Biochemist: The surface at stake is a long, helical face of the DUF2730 family protein from Desulfoluna, where greasy side chains alternate with charged ones. The binder is a 66-residue minibinder, and it is the first baseline.
Target sequence: MDQHPADYASLRFWFNIVQYLITLAVSLYVWLNSRLNAKARELKELARRLDTAKNQMDGRITRLETDMAHALSHEDLAAVYDRLNDMAEQVAGLSGKMDGVKGTVDMIQAHLLNDH
Starting binder sequence: SLMDKIKKLTKKLIETLDDLLDVVENAPYVSKKEFKKKYKKATKDQEKANKDLVEAVDELDEELNN

Predicted complex (target, then binder):
Amino acid sequence: MDQHPADYASLRFWFNIVQYLITLAVSLYVWLNSRLNAKARELKELARRLDTAKNQMDGRITRLETDMAHALSHEDLAAVYDRLNDMAEQVAGLSGKMDGVKGTVDMIQAHLLNDH
Amino acid sequence: SLMDKIKKLTKKLIETLDDLLDVVENAPYVSKKEFKKKYKKATKDQEKANKDLVEAVDELDEELNN
């Protein structure tokens, strides 16, 4: 088989360039997906911390309401309990917002996996 | 980074909630004047922390949708 050495060198050079570009593209894809996973995990952890804080807050509010059952000498304290319950629900709403943003991150990752 | 800002603001919000509950829990053991002063400050700090965190999370959401 007579083959020109320049033809072999050109094809091997071209193959090496293409292989390098493919490796680079794959590396960038993996890096991006890893960073999106990190953001999704951080958002879920923050939502979990807010859920925990809300649950602890609910418990403390319930104890305060029990203690107040026989000593409602301050109308201002009744308004305070209403505000505390509203704030607990605001925390739950904020936790849900973080879960929603995590859902957006998950959708972006799904598109990357499907559109590669 | 925005994610680091959100982490700090989440910690701050939880701290302000804990402080506010501490003020209310101690209400029977302090004067009405002292309670009202502490309650007003703790409520203001909680409102600011909540607003700051909502704004930061909304900013992240907008970045992801653009």
Which parts of that face does the binder cover?

Structural biologist: It lies along two helical stretches of the target, K39 to M68 and D76 to I108, and touches the loop between them at A71 to S73. The binder's helix 1 supplies L17, L20, L21 and V24 against target residues such as M57, L64, L84 and M87. Its helix 2 sets L53, L60 and L64 against L94, V101 and V105. Around this greasy seam, binder acids face target R60, R83 and K97, while binder lysines face E42 and D76. All of this comes from modelled structures: the effects on binding are computed estimates, and no experiment has tested them.

Biochemist: The first design combines four substitutions: I6 to V and D22 to F in helix 1, and K32 to W and K36 to L at the start of helix 2. How does it fare?

Structural biologist: Predicted binding is weaker, so the baseline stays. In the baseline, D22 forms a salt bridge with target R60 and K36 one with target D76, while I6 and K32 make only slight contacts. The new complex is modelled too uncertainly to read its contacts. Losing two charge pairings may contribute, but the four changes can't be separated.

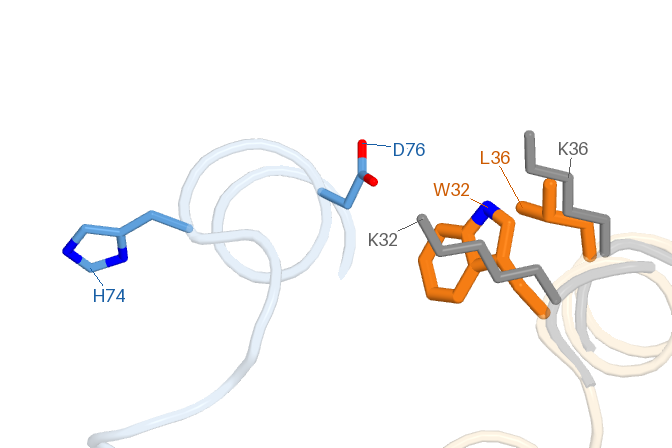
Close-up of K32W and K36L, with the old side chains in gray, the new ones in orange and target residues H74 and D76 in blue. In every panel, a dashed line is a polar contact in that particular model; the discussion ignores those that don't recur across predictions.

Biochemist: Now a single substitution, K to S at position 7, near the start of helix 1.

Structural biologist: This one is predicted to weaken binding, and it is not kept. K7 pairs with target E42 and also rests against target L46. Serine is short and uncharged, so it probably can't replace that salt bridge. The model gives no reliable view of S7 itself.

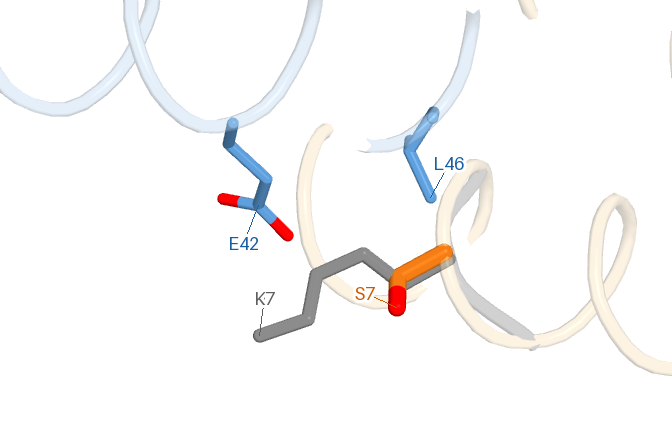
Close-up of K7S with target residues E42 and L46.

Biochemist: The next design trades hydrophobic residues for other hydrophobic ones: L20 to M, V24 to I, F35 to L and Y39 to M.

Structural biologist: Predicted affinity decreases sharply, and the baseline stands. L20 sits against target L84 and M87, V24 against L64, V80 and L84, F35 against L77 and V80, and Y39 against V80. Greasy character is largely kept, so the loss may reflect shape, including that of the two lost aromatic rings. With the new pose unclear, no single change can be blamed.

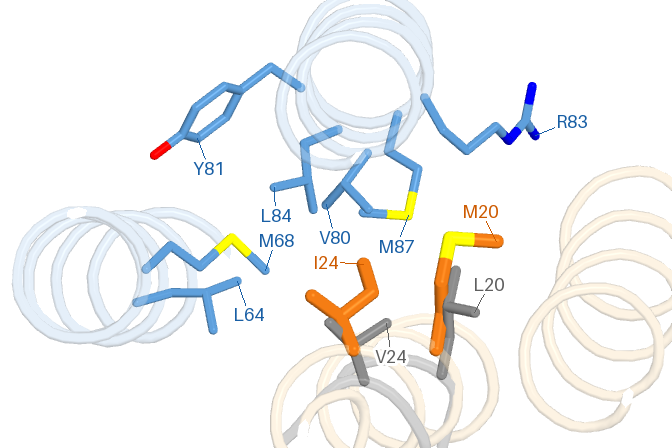
Close-up of V24I and L20M with target residues L64, M68, V80, Y81, R83, L84 and M87.

Biochemist: What about N to W at position 50, midway along helix 2?

Structural biologist: Predicted binding is weaker, and N50 remains. It has only light contact with target Q90 and L94. Tryptophan is far larger, and the site may not have room for it, though the new pose is too uncertain to show this.

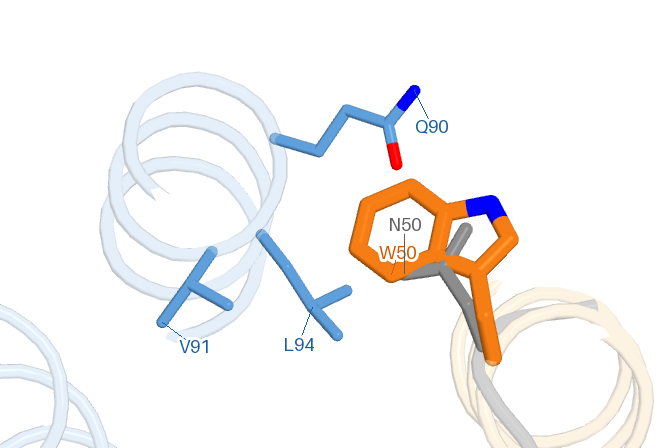
Close-up of N50W with target residues Q90, V91 and L94.

Biochemist: Position 32 comes up again, this time alone: K to V, at the start of helix 2.

Structural biologist: The substitution is predicted to weaken binding, so K32 stays. The lysine only grazes target H74, and valine holds no stable contact with the target at all. So slight a contact doesn't explain the loss well. One possibility is that a positive charge helps near target D76.

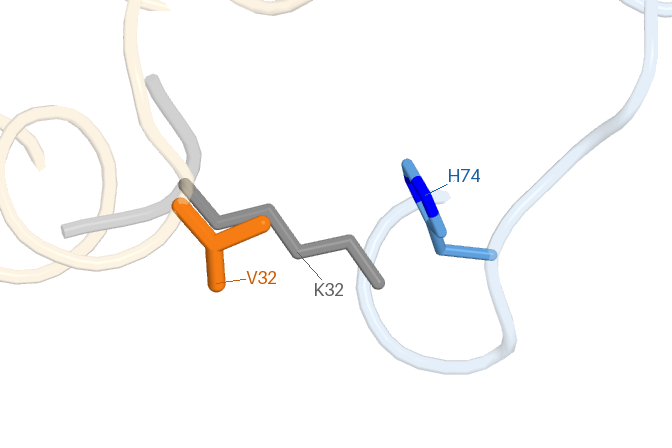
Close-up of K32V with target residue H74.

Biochemist: Next, three substitutions together: E25 to D in helix 1, and F35 to N and D58 to E in helix 2.

Structural biologist: Predicted binding is much weaker, and none of the three is kept. E25 forms salt bridges with target R60 and R63 and lies against L64. F35 covers target L77 and V80, and D58 pairs with target K97. Two of the swaps preserve charge, whereas F35 to N puts a polar group against a greasy patch. That is a plausible cause, but an unproven one, since the new pose can't be trusted.

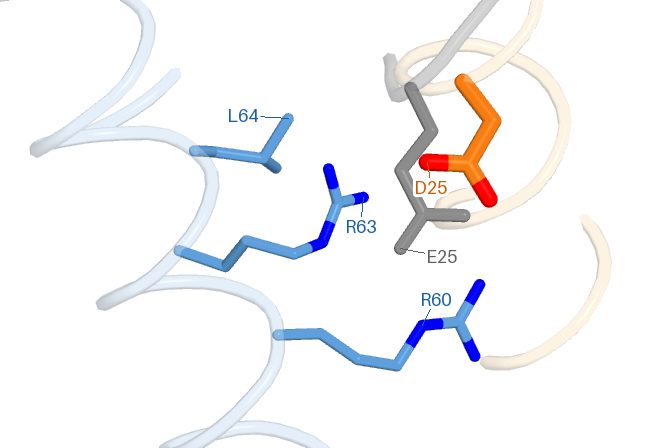
Close-up of E25D, the variant laid onto the earlier design's pose, with target residues R60, R63 and L64.

Biochemist: Back to position 7, now K to R.

Structural biologist: Predicted binding is stronger, and R7 joins the baseline. Arginine keeps both the salt bridge with target E42 and the packing against L46. Since the positive charge is retained, the site itself changes little on paper. Small contacts also appear elsewhere, from A27 to target L72 and from T43 to target M87, but the contacts don't fully account for the gain.

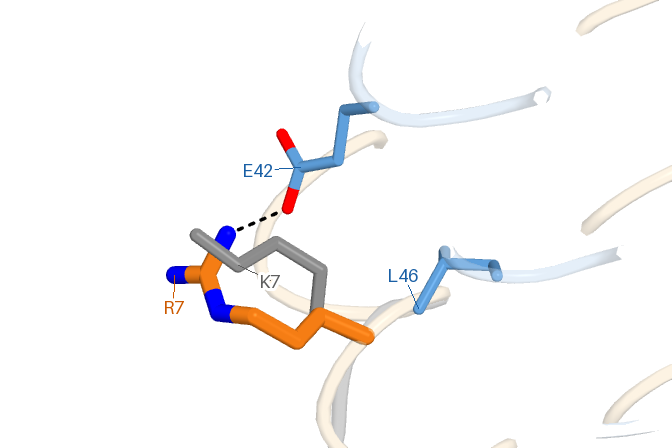
Close-up of K7R with target residues E42 and L46.

Biochemist: Then Q to F at position 46, in the middle of helix 2.

Structural biologist: Predicted affinity is essentially unchanged, so Q46 stays in the baseline. Glutamine hydrogen-bonds to target R83 and touches M87. Phenylalanine gives up the hydrogen bond, keeps M87 and adds V91. The greasy gain and the polar loss may roughly cancel.

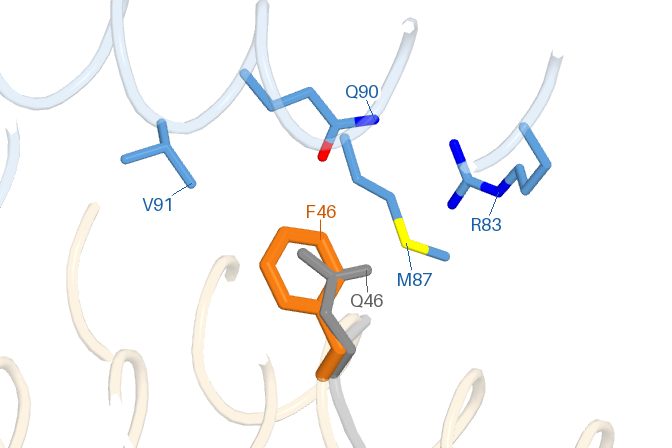
Close-up of Q46F with target residues R83, M87, Q90 and V91.

Biochemist: The same Q46 to F returns with company on helix 2: T43 to V, E47 to D and N50 to D.

Structural biologist: Together they are predicted to strengthen binding, and all four enter the baseline. V43 still packs against target M87, F46 reaches M87 and V91, and D47 keeps its salt bridge with target R83 but loses some packing there. D50 touches Q90 and L94 as lightly as N50 did. F46 alone made no real difference, so the gain seems to need its partners. Which of them matters is unresolved.

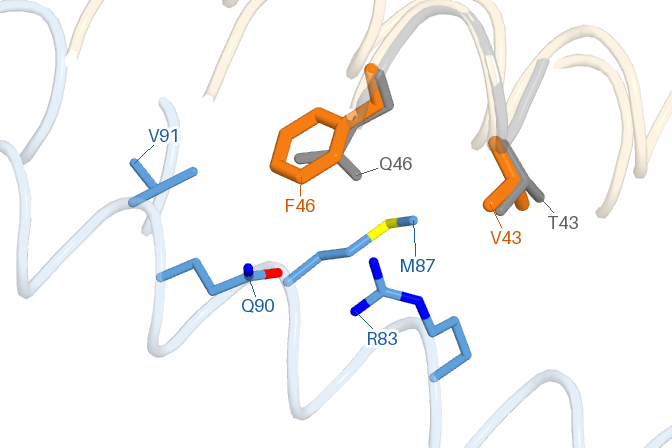
Close-up of Q46F and T43V with target residues R83, M87, Q90 and V91.

Biochemist: Four more at once: P28 to L at the end of helix 1, and D58 to W, D61 to Y and L64 to M toward the end of helix 2.

Structural biologist: Predicted binding falls steeply, and the baseline is unchanged. P28 rests on target M68, D58 pairs with target K97, D61 lies against V101, and L64 packs against T104, V105 and I108. Losing the D58 charge could hurt next to K97. The new contacts can't be read, and the four effects remain tangled.

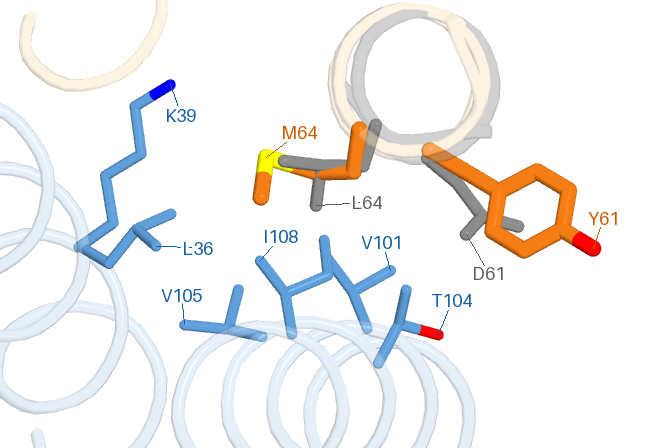
Close-up of L64M and D61Y with target residues L36, K39, V101, T104, V105 and I108.

Biochemist: Now L to E at position 21, on the inner face of helix 1.

Structural biologist: On its own, this is predicted to weaken binding greatly, so L21 stays. The leucine sits among target M57, R60 and L84. R60 might have welcomed an acid, yet a charge placed beside M57 and L84 probably costs more than it returns. The model doesn't settle on a pose for E21.

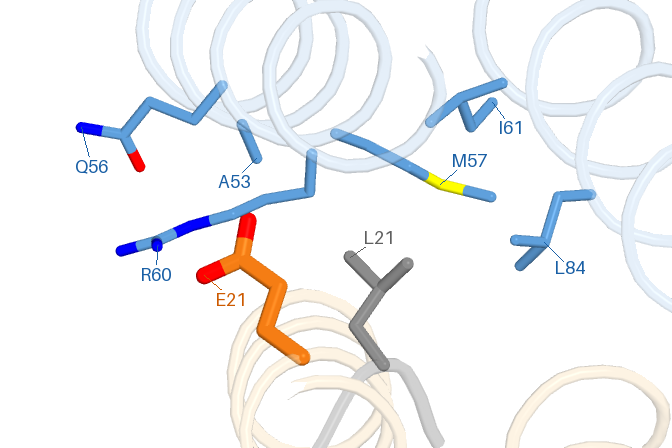
Close-up of L21E with target residues A53, Q56, M57, R60, I61 and L84.

Biochemist: Position 21 again, L to M, combined with L17 to V in helix 1 and V54 to N in helix 2.

Structural biologist: Predicted affinity increases, and all three are carried forward. V17 still packs on target M57. M21 keeps M57, R60 and L84 and adds I61. N54 stays against L94 and gains a hydrogen bond to target K97. The added contacts fit the improvement, but the design doesn't show which substitution drives it.

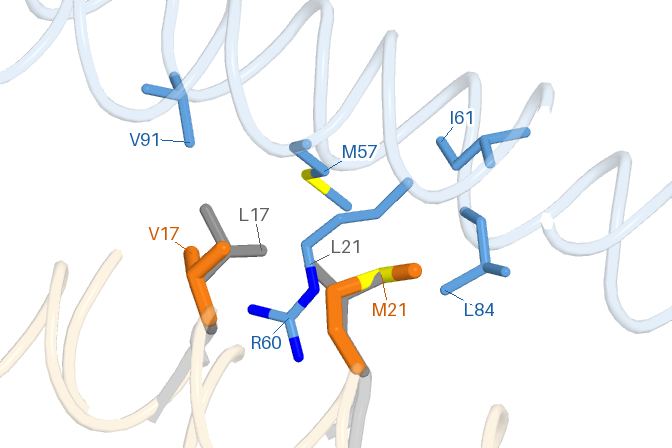
Close-up of L21M and L17V with target residues M57, R60, I61, L84 and V91.

Biochemist: The next design carries L13 to A, D22 to Y and E25 to P in helix 1, plus L64 to D near the end of helix 2.

Structural biologist: Predicted binding is far weaker, and the baseline holds. L13 contributes little, but D22 and E25 both pair with target R60, and L64 covers T104, V105 and I108. Proline fits poorly inside a helix, so E25 to P is one likely source of trouble. The pose is too unsure to test that against the other three.

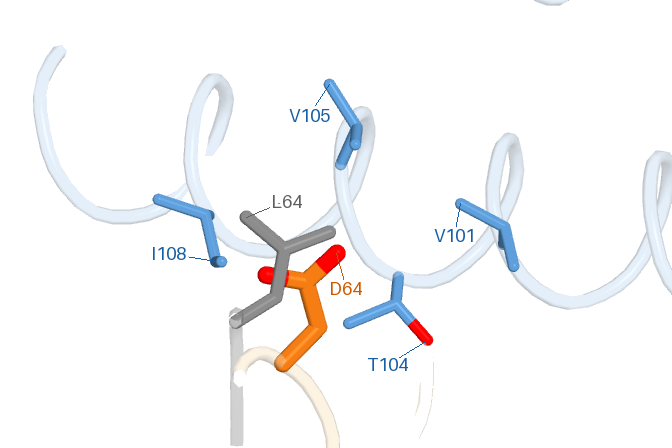
Close-up of L64D with target residues V101, T104, V105 and I108.

Biochemist: One substitution in helix 1: I to W at position 14.

Structural biologist: It is predicted to weaken binding severely, and I14 is retained. Isoleucine packs against target R49, L50 and A53. Tryptophan keeps R49 and A53 and hydrogen-bonds to the backbone of R49, but loses L50. Nearby, R7 drops its packing on L46 and M21 its packing on M57. The larger ring probably crowds the interface.

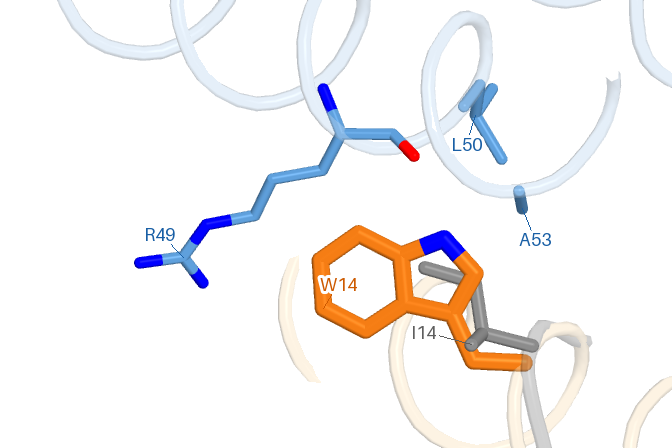
Close-up of I14W with target residues R49, L50 and A53.

Biochemist: And N to K at position 54, in helix 2?

Structural biologist: Predicted binding is about level with the baseline, which keeps N54. Lysine still packs on target L94 but loses the hydrogen bond to K97. Two positive charges have no reason to attract, yet the predicted cost is negligible, so that hydrogen bond may matter little.

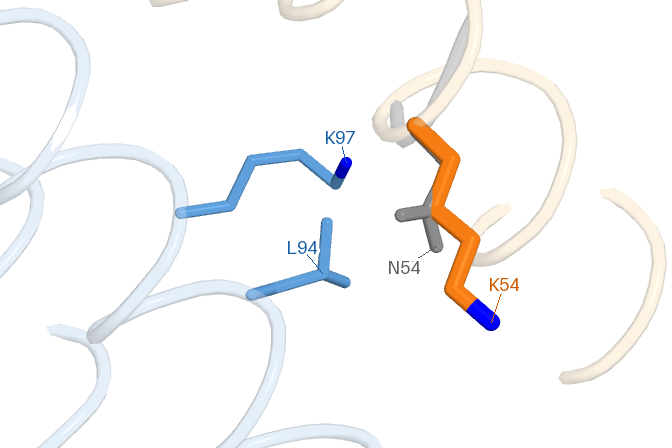
Close-up of N54K with target residues L94 and K97.

Biochemist: Four substitutions in helix 1: M3 to D, L13 to F, D18 to F and V24 to S.

Structural biologist: The combination is predicted to weaken binding drastically, and it is dropped. D3 gains a salt bridge with target K39 but gives up E42 and L43. F13 adds packing on L50, V91 and L94. F18 loses the salt bridge with R60 and lies against A53 and Q56 instead. S24 only skims L64, V80 and L84, where valine packed firmly. Small, polar serine probably suits that greasy pocket badly, though its share of the loss is unknown.

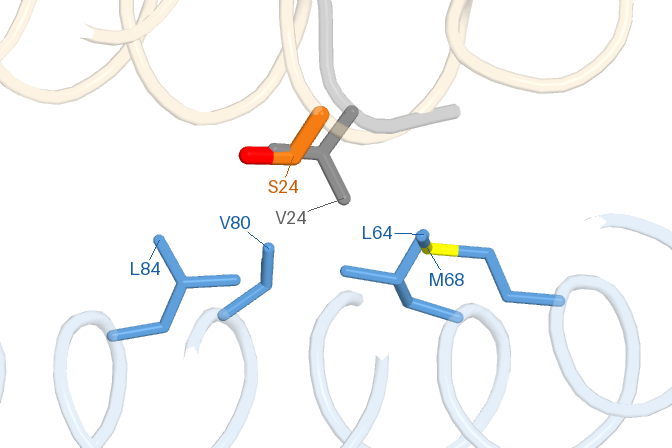
Close-up of V24S with target residues L64, M68, V80 and L84.

Biochemist: At the end of helix 1, P to A at position 28.

Structural biologist: Predicted affinity barely moves, and P28 stays. Proline packs on target M68 and A71, while the smaller alanine keeps just a faint contact with A71. The lost packing apparently counts for little.

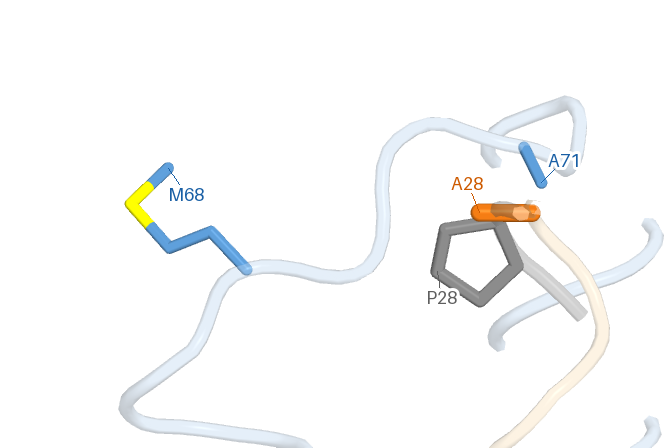
Close-up of P28A with target residues M68 and A71.

Biochemist: Three conservative substitutions in helix 1: I14 to L, D22 to E and V24 to I.

Structural biologist: Predicted binding is weaker, so the baseline is kept. L14 has a looser hold on target R49, L50 and A53, and E22 no longer forms a clear salt bridge with R60, whereas I24 keeps all its contacts. Small differences in side-chain shape may matter here, but the three can't be told apart.

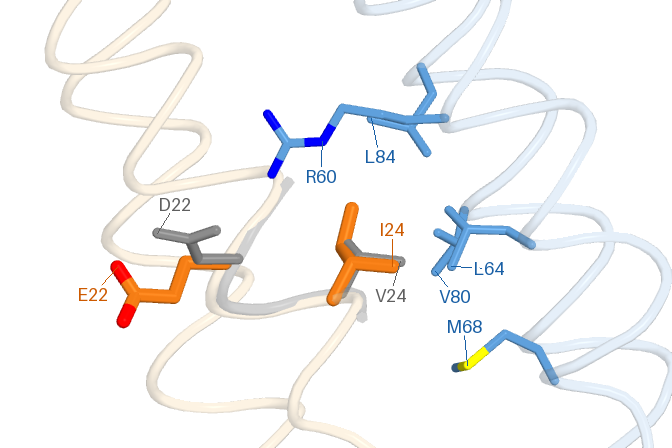
Close-up of V24I and D22E with target residues R60, L64, M68, V80 and L84.

Biochemist: So which design is the overall best?

Structural biologist: The baseline that took in L17 to V, L21 to M and V54 to N. It also carries K7 to R, T43 to V, Q46 to F, E47 to D and N50 to D, and its predicted binding is much stronger than the starting design's.
Final binder sequence: SLMDKIRKLTKKLIETVDDLMDVVENAPYVSKKEFKKKYKKAVKDFDKADKDLNEAVDELDEELNN

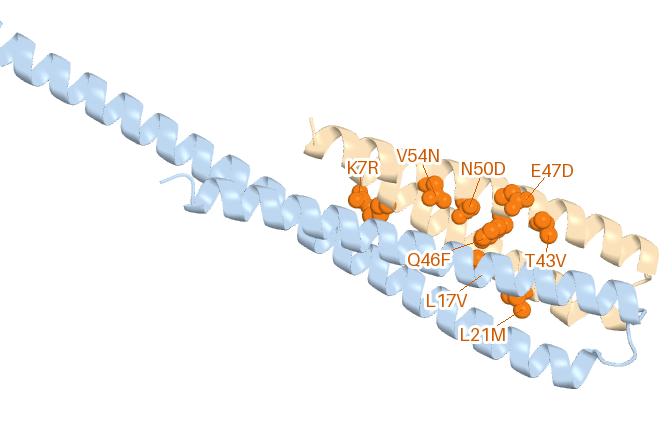
The whole final complex, with the target in pale blue, the binder in pale orange and the side chains that differ from the start as orange spheres.

Biochemist: What does this target want from a binder?

Structural biologist: The predictions favor a greasy seam framed by matched charges. At position 7, keep a positive charge facing target E42: arginine does better than lysine, and serine worse. Position 14 favors isoleucine: tryptophan alone is strongly disfavored, and leucine appeared only in a weaker group. Position 21 needs a greasy side chain near M57 and L84. Glutamate fails there in the predictions, while methionine belongs to a group that improved.

Valine at 24 and leucine at 64 also look worth keeping, since every group that replaced either one was predicted to be weaker. The same holds for the acids at 22 and 25 facing R60, and at 58 facing K97, though none was tested alone. On helix 2, K32 is better left as lysine than changed to valine, and position 50 disfavors tryptophan. Phenylalanine at 46 is neutral alone but part of a helpful set.

Positions 28 and 54 are more forgiving: alanine at 28 and lysine at 54 change little. Above all, avoid placing charge in the greasy seam or forcing bulk into it, and be wary of giving up the acids that face the target's arginines and lysines.